Substitutions in a nanobody directed at a receiver domain protein

A methionine on a helix lies at the heart of this site on the cyclic-phosphate processing Receiver domain-containing protein, with hydrophobic residues to one side and acidic ones nearby. Everything said here about structures and binding comes from computational prediction, and none of it has been measured.

Target sequence: MELTKRLLFLDEIRYPIEAHHYTKQDIFLRKDWHIVRNYEQFVSRILEKGLPEMISFDHDLADEHYLNPDSQEFVEKTGYDCAKWLVEYCMDNYLDLPKFYCHSMNPVGKENIESLLKNFKNY

Starting nanobody: QVQLVESGGGLVQPGGSLRLSCAASRSDSRIVYIGWYRQAPGKERESVASHRFLSPPKYADSVKGRFTISRDNAKNTVYLQMNSLKPEDTAVYYCTTRPLRDRELSWGQGTQVTVSS

Structure prediction before any mutation:
Amino acid sequence: MELTKRLLFLDEIRYPIEAHHYTKQDIFLRKDWHIVRNYEQFVSRILEKGLPEMISFDHDLADEHYLNPDSQEFVEKTGYDCAKWLVEYCMDNYLDLPKFYCHSMNPVGKENIESLLKNFKNY
Amino acid sequence: QVQLVESGGGLVQPGGSLRLSCAASRSDSRIVYIGWYRQAPGKERESVASHRFLSPPKYADSVKGRFTISRDNAKNTVYLQMNSLKPEDTAVYYCTTRPLRDRELSWGQGTQVTVSS
């Protein structure tokens, strides 16, 4: 039997232990984090497994220098786009948001994600 | 079920204005969709205005620029501001909402708006 991953960590590069170092949140020391690296993985995980107990968001999910150089699109989806998708998913499926945290070191992105999710929670 | 009570309807001359109000009974509900529908005699009920969280408001073409949907979360009240009213706007107006966890829309009993020419 495999360990159930109850927590979802959205970050292009980092692991939860790295977020622990700068946030000082002991939740990141838990062993049941599932890590997703981009928007598509975030969506697929939730569609496959349902809502986790908690999601921790980063905002910056791509190195803009590596955005699909053959793509007709240079706009990369961010952690904010993941948060927007999550809100739509909850509305469409009649669910409350899971617990959430934003471990982003981008202060504007962090504020945008937090404001969106808090506004929905109180809406 | 959320109980909805509309008010603010009445008789008004063409070119006039009315503001419809819709008070919701559950103050702790997260209402993710609000809407106004109308039904004129002999016609099917039609959407007039709606707003879903994260989306811009939507309006029927016949009311764009004249009607504005809004809400006051502190009062748990939904509004429809109706300006430049026309005889064609004569109908019973229904408020509808959907709290986050409800699968079905809740409906008010309706309020009559009559624009006489």

Numbering is sequential along each chain and follows no antibody scheme. The target's methionine, Met91, forms a hydrophobic patch with Val87, Leu116, Phe120 and the terminal Tyr123. Glu88 and Asp92 share its helix, and the following loop carries Tyr94, Leu95 and Asp96. The nanobody meets this surface with all three CDR loops and framework residue Arg71. Each trial modifies the best design so far, initially the starting nanobody, and is compared with it.

Trial 1 makes F53N in CDR2, where the binder's Phe53 rests against target Val87, Met91, Leu116, Asn119, Phe120 and Tyr123. Computed binding goes down sharply. No reliable complex emerges, probably because a small polar amide cannot cover the greasy surface that the ring occupies.

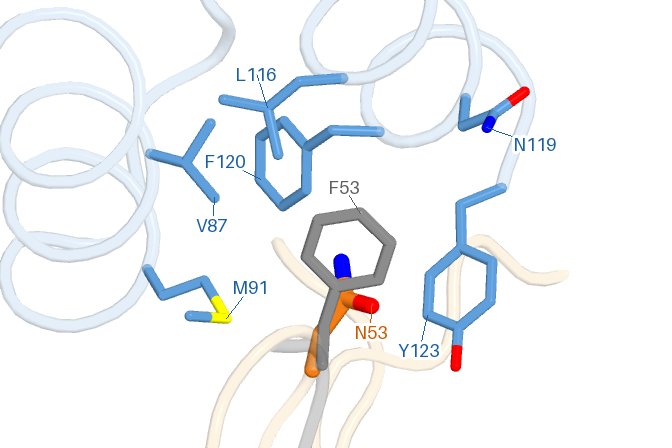
F53N with target Val87, Met91, Leu116 and Phe120; in close-ups the old side chain is gray, the new one orange and the target's residues blue. In every panel, a dashed line is a polar contact in that particular model; the text follows the consensus of the predictions, so the two can differ.

Trial 2 combines F53W, at the same patch, with R103K in CDR3, where Arg103 lies against target Tyr94. The pair is predicted to weaken binding, and the nanobody's placement becomes uncertain. Tryptophan may be too bulky, or lysine may cover the tyrosine less well than arginine's flat guanidinium group.

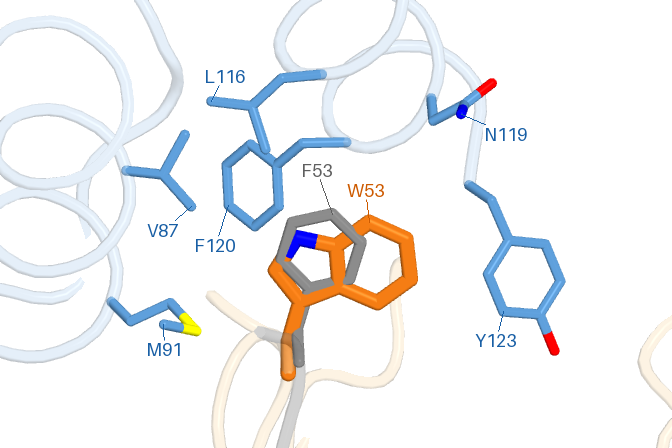
F53W with target Val87, Met91, Leu116, Phe120 and Tyr123.

Trial 3 introduces R30N, L54R and S55D. In CDR1, Arg30 forms a salt bridge with target Asp96, hydrogen-bonds to the Lys121 backbone and touches Lys121 and Tyr123. In CDR2, Leu54 contacts target Val87 and Leu116, while Ser55 grazes Glu88. The set is predicted to be very harmful and yields no dependable structure. Placing one charge on hydrophobic surface and an acid beside a glutamate could both contribute.

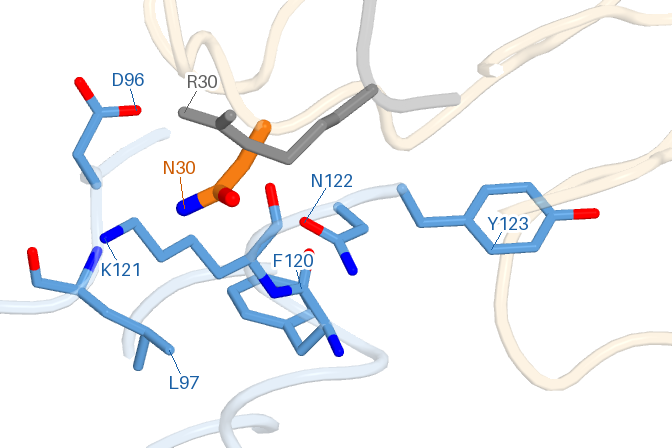
R30N with target Asp96, Lys121 and Tyr123.

Trial 4 brings together I31V, R52S and L54P. The binder's Ile31 only brushes target Tyr123, Arg52 forms salt bridges with Glu88 and Asp92 while leaning on Met91, and Leu54 covers Val87 and Leu116. Computed binding falls steeply, with no settled arrangement of the chains. Serine cannot supply those salt bridges and proline may distort CDR2, but the effects are not separated.

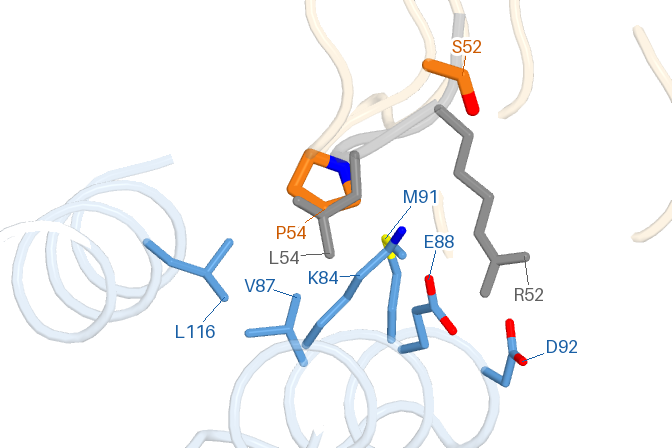
L54P and R52S with target Val87, Glu88, Met91, Asp92 and Leu116.

Trial 5 tests V32M at a CDR1 valine that sits against target Met91 and Phe120. It is predicted to be harmful, and the complex is no longer modelled with confidence. Methionine is also hydrophobic, so the likely difficulty is fitting a longer chain into a space suited to valine.

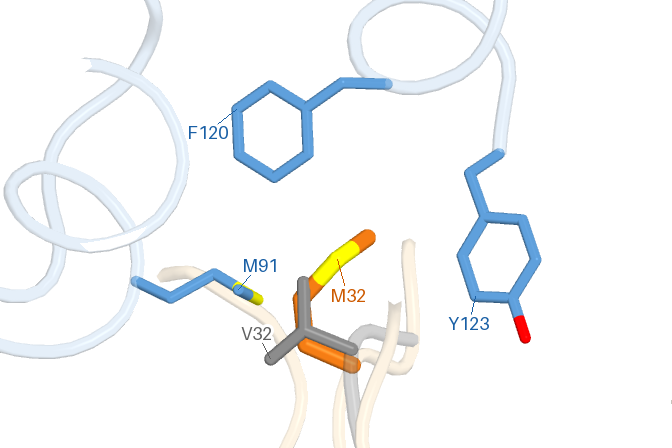
V32M with target Met91, Phe120 and Tyr123.

Trial 6 makes R52D, L100K and R101H. Arg52 pairs with target Glu88 and Asp92; in CDR3, Leu100 touches Met91, Leu95, Asp96 and Phe120, and Arg101 forms a salt bridge with Asp96. Together they are predicted to weaken binding greatly, leaving no credible pose. Each has a plausible cost: aspartate faces like charges, lysine enters hydrophobic surroundings, and histidine is mostly neutral.

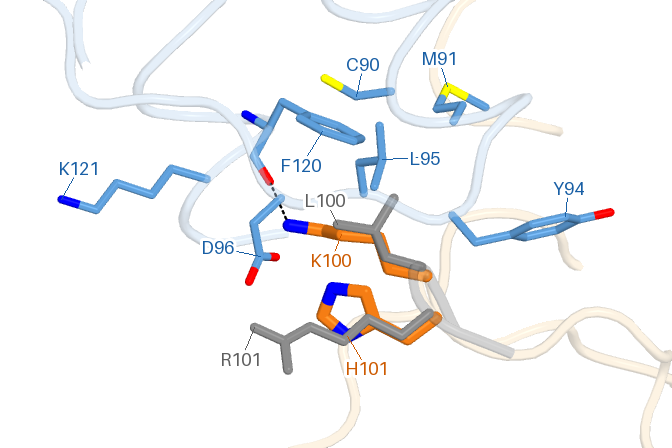
L100K and R101H with target Met91, Leu95, Asp96 and Phe120.

Trial 7 makes R30P alone, replacing the arginine that reaches target Asp96, Lys121 and Tyr123. Computed binding goes up substantially, and this becomes the best design so far. Pro30 still touches Lys121 and Tyr123, but the salt bridge and hydrogen bond disappear, as does the contact between binder Leu100 and Asp96. These losses do not explain a gain. Proline may steady CDR1, or the long arginine may have been awkward to accommodate.

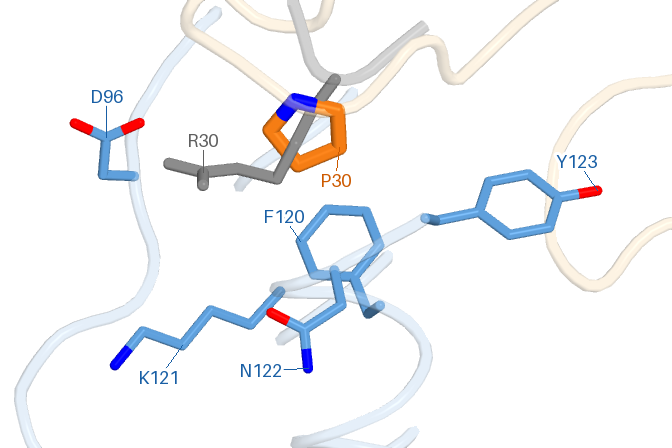
R30P with target Asp96, Lys121 and Tyr123.

Trial 8 pairs L54M with P99A. In the current model Leu54 touches target Lys84, Val87 and Leu116, while Pro99 in CDR3 has no consistent partner. The pair is predicted to be helpful, and both are carried forward. Met54 retains the leucine's contacts and adds Glu88, Ala99 stays clear of the target, and binder Phe53 loses touch with Met91. A flexible methionine may follow the helix more closely, although an effect of alanine on CDR3 is also possible.

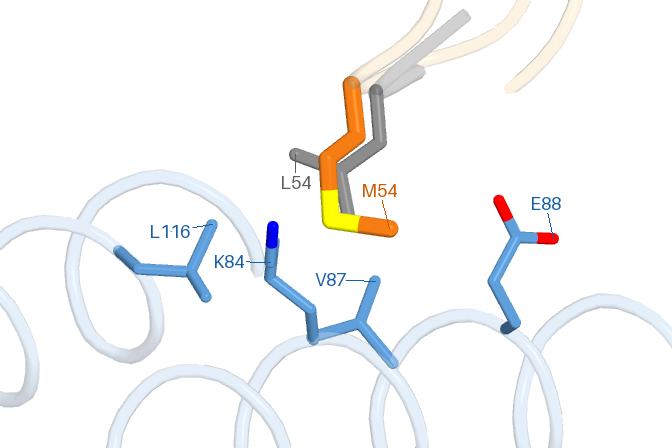
L54M with target Lys84, Val87, Glu88 and Leu116.

Trial 9 applies R52Q to the arginine that lies over target Met91 and bridges to Glu88 and Asp92. This is predicted to weaken binding severely, and no trustworthy complex results. Glutamine is polar but shorter and uncharged, which suggests that the acidic pair needs a positive charge with arginine's reach.

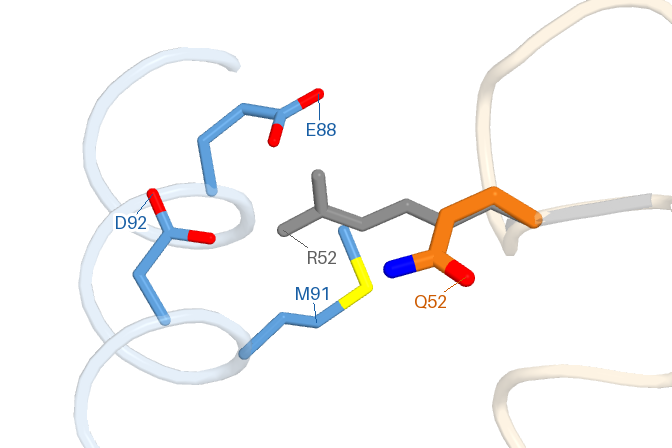
R52Q with target Glu88, Met91 and Asp92, the variant laid onto the earlier design's pose.

Trial 10 makes R98T in CDR3, where Arg98 hydrogen-bonds to the backbone of target Met91 and rests on Tyr94. Computed binding drops a long way, and the docking becomes uncertain. Threonine is probably too short to reach the backbone or cover the ring.

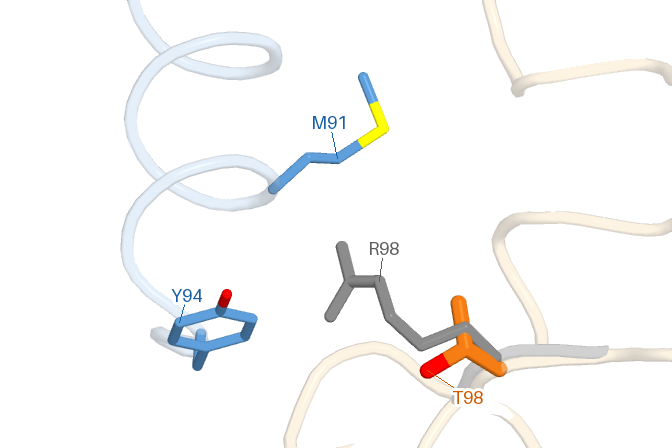
R98T with target Met91 and Tyr94, the variant laid onto the earlier design's pose.

Trial 11 tests I31Y at the isoleucine that skims target Tyr123. The substitution is predicted to be harmful. Yet Tyr31 makes a backbone-to-backbone hydrogen bond with Tyr123, which also gains a hydrogen bond from binder His51 and a contact with binder Asn73. The added contacts do not account for the result; the larger ring may strain CDR1.

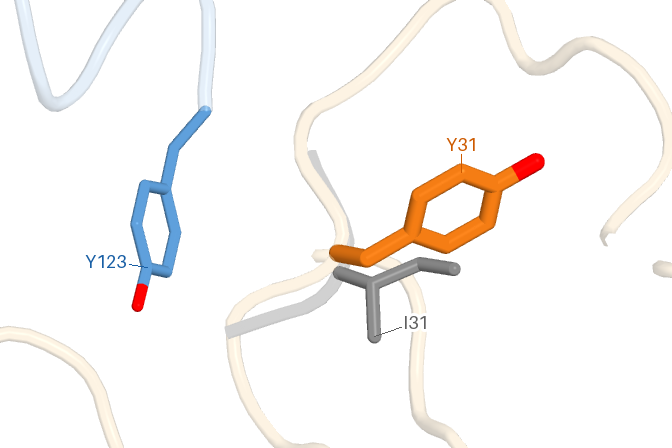
I31Y with target Tyr123.

Trial 12 combines P30D with H51G. Pro30 now rests on target Tyr123, which His51 in CDR2 only just reaches. Computed binding goes down heavily, and no convincing pose remains. Aspartate could be repelled by target Asp96 or the chain's terminal carboxylate, and glycine could loosen the base of CDR2.

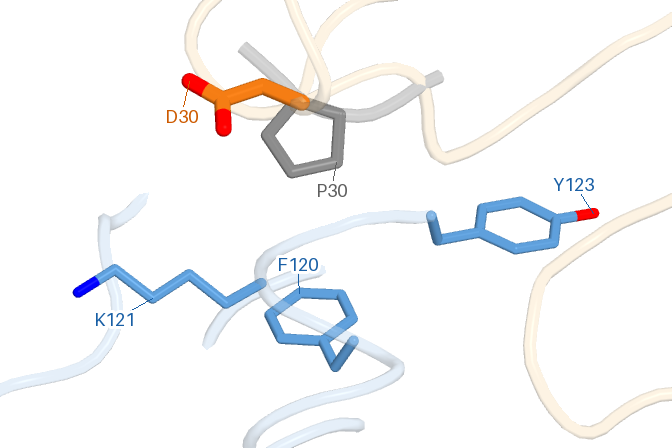
P30D with target Phe120, Lys121 and Tyr123.

Trial 13 introduces P30Q, I34V and P57E. Pro30 contacts target Tyr123, whereas Ile34 in CDR1 and Pro57 in CDR2 have no lasting contact with the target. The set is predicted to strengthen binding, and all three enter the best design so far. Gln30 keeps the Tyr123 contact and hydrogen-bonds to the backbone of target Phe120, while Val34 and Glu57 remain off the interface. The new bond may help, though indirect effects of the other two cannot be excluded. Proline's rigidity is apparently not essential at position 30.

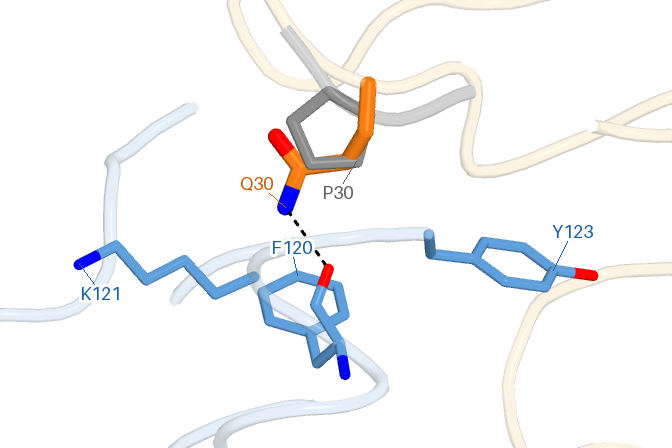
P30Q with target Phe120, Lys121 and Tyr123.

Trial 14 makes R101I, replacing an arginine that lies along target Asp96 and forms a salt bridge with it. This is predicted to be strongly harmful. Ile101 makes only glancing contact with Tyr94 and Asp96, and binder Gln30 slips off Tyr123. The likely cause is that a hydrocarbon side chain leaves the aspartate without its charged partner.

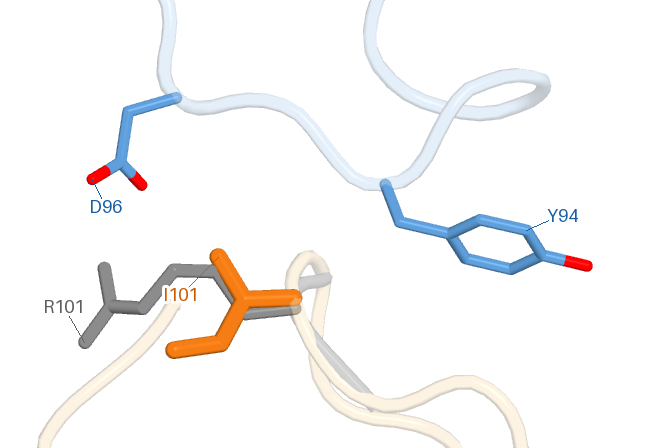
R101I with target Tyr94 and Asp96.

Trial 15 repeats F53N in the updated nanobody, whose Phe53 touches target Val87, Leu116, Asn119, Phe120 and Tyr123. Computed binding again falls sharply, with no well-defined complex. The substitutions adopted in the meantime appear not to relieve the need for hydrophobic bulk here.

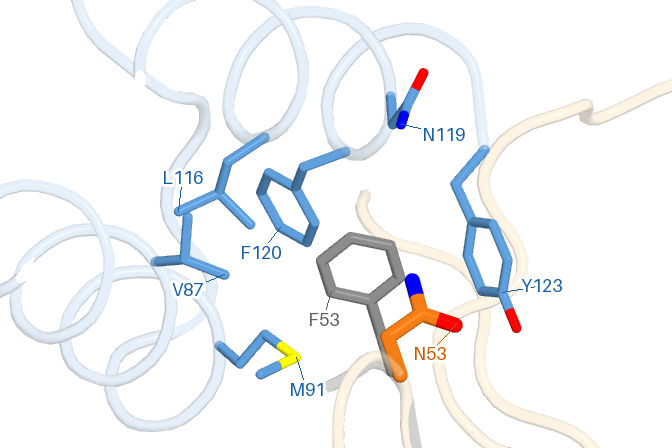
F53N with target Val87, Leu116, Phe120 and Tyr123, the variant laid onto the earlier design's pose.

Trial 16 pairs L100R with D102P. Leu100 nestles against target Met91, Leu95 and Phe120, and Asp102 lightly touches Tyr94. The pair is predicted to weaken binding markedly, and the nanobody cannot be placed reliably. As with lysine in trial 6, a charge may suit this hydrophobic spot poorly, though proline could also bend CDR3.

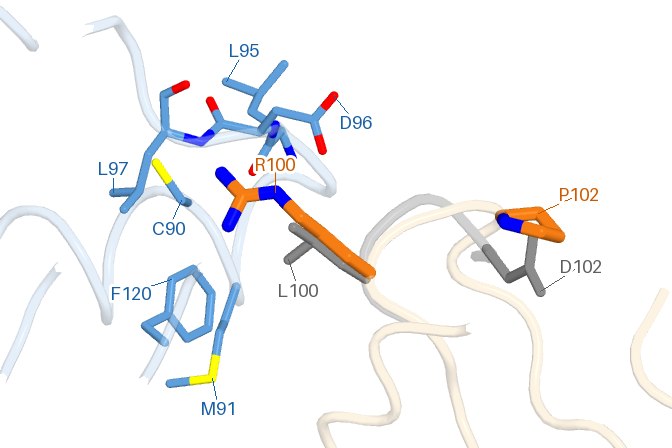
L100R and D102P with target Met91, Leu95, Asp96 and Phe120, the variant laid onto the earlier design's pose.

Trial 17 makes F53L and M54T. Phe53 covers the target's hydrophobic patch, and Met54 lies along Lys84, Val87, Glu88 and Leu116. The combination is predicted to be very harmful and gives no secure pose. Both replacements are smaller, so together they probably leave the patch underfilled.

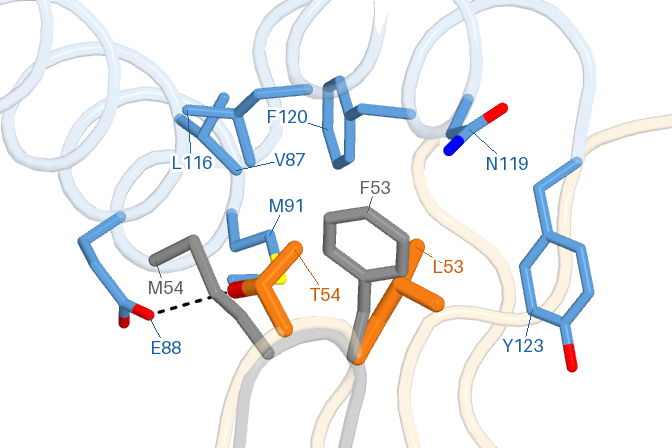
F53L and M54T with target Val87, Glu88, Leu116, Phe120 and Tyr123.

The best design overall is that of trial 13, which differs from the start by R30Q, I34V, L54M, P57E and P99A. Its interface is modelled with confidence, and its computed binding is far better than that of the starting nanobody.

Final nanobody: QVQLVESGGGLVQPGGSLRLSCAASRSDSQIVYVGWYRQAPGKERESVASHRFMSPEKYADSVKGRFTISRDNAKNTVYLQMNSLKPEDTAVYYCTTRALRDRELSWGQGTQVTVSS

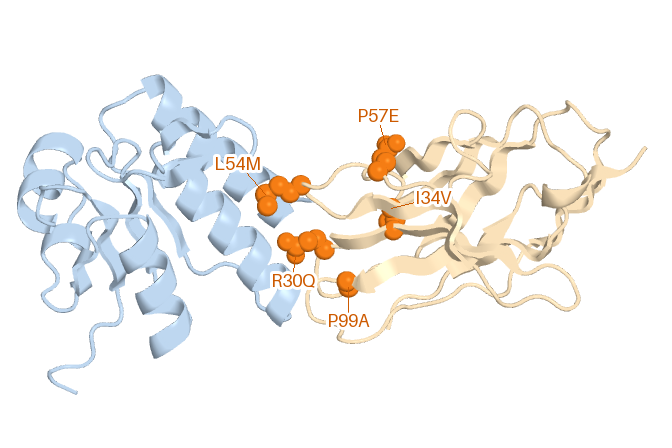
The whole final complex, with the target pale blue, the binder pale orange and side chains that differ from the start as orange spheres.

The predictions favor a binder with a closely fitted hydrophobic center: phenylalanine at 53 over target Val87, Leu116 and Phe120, compact valine at 32 against Met91, leucine at 100 beside Leu95, and methionine at 54 along the helix. Around this center they favor arginines, at 52 for target Glu88 and Asp92, at 98 for the Met91 backbone and Tyr94, and at 101 for Asp96. Binder Arg103 and Arg71 also touch the target, at Tyr94 and Tyr123, but their importance is not isolated. At position 30, neutral proline or glutamine appears in better designs than arginine, despite the salt bridge given up.

The predictions argue against removing the arginines at 52, 98 or 101, putting a small polar residue at 53, or enlarging 31 or 32. Charges at 54 or 100, an acid at 30, and tryptophan or leucine at 53 also look unfavorable, although those appear only alongside other substitutions.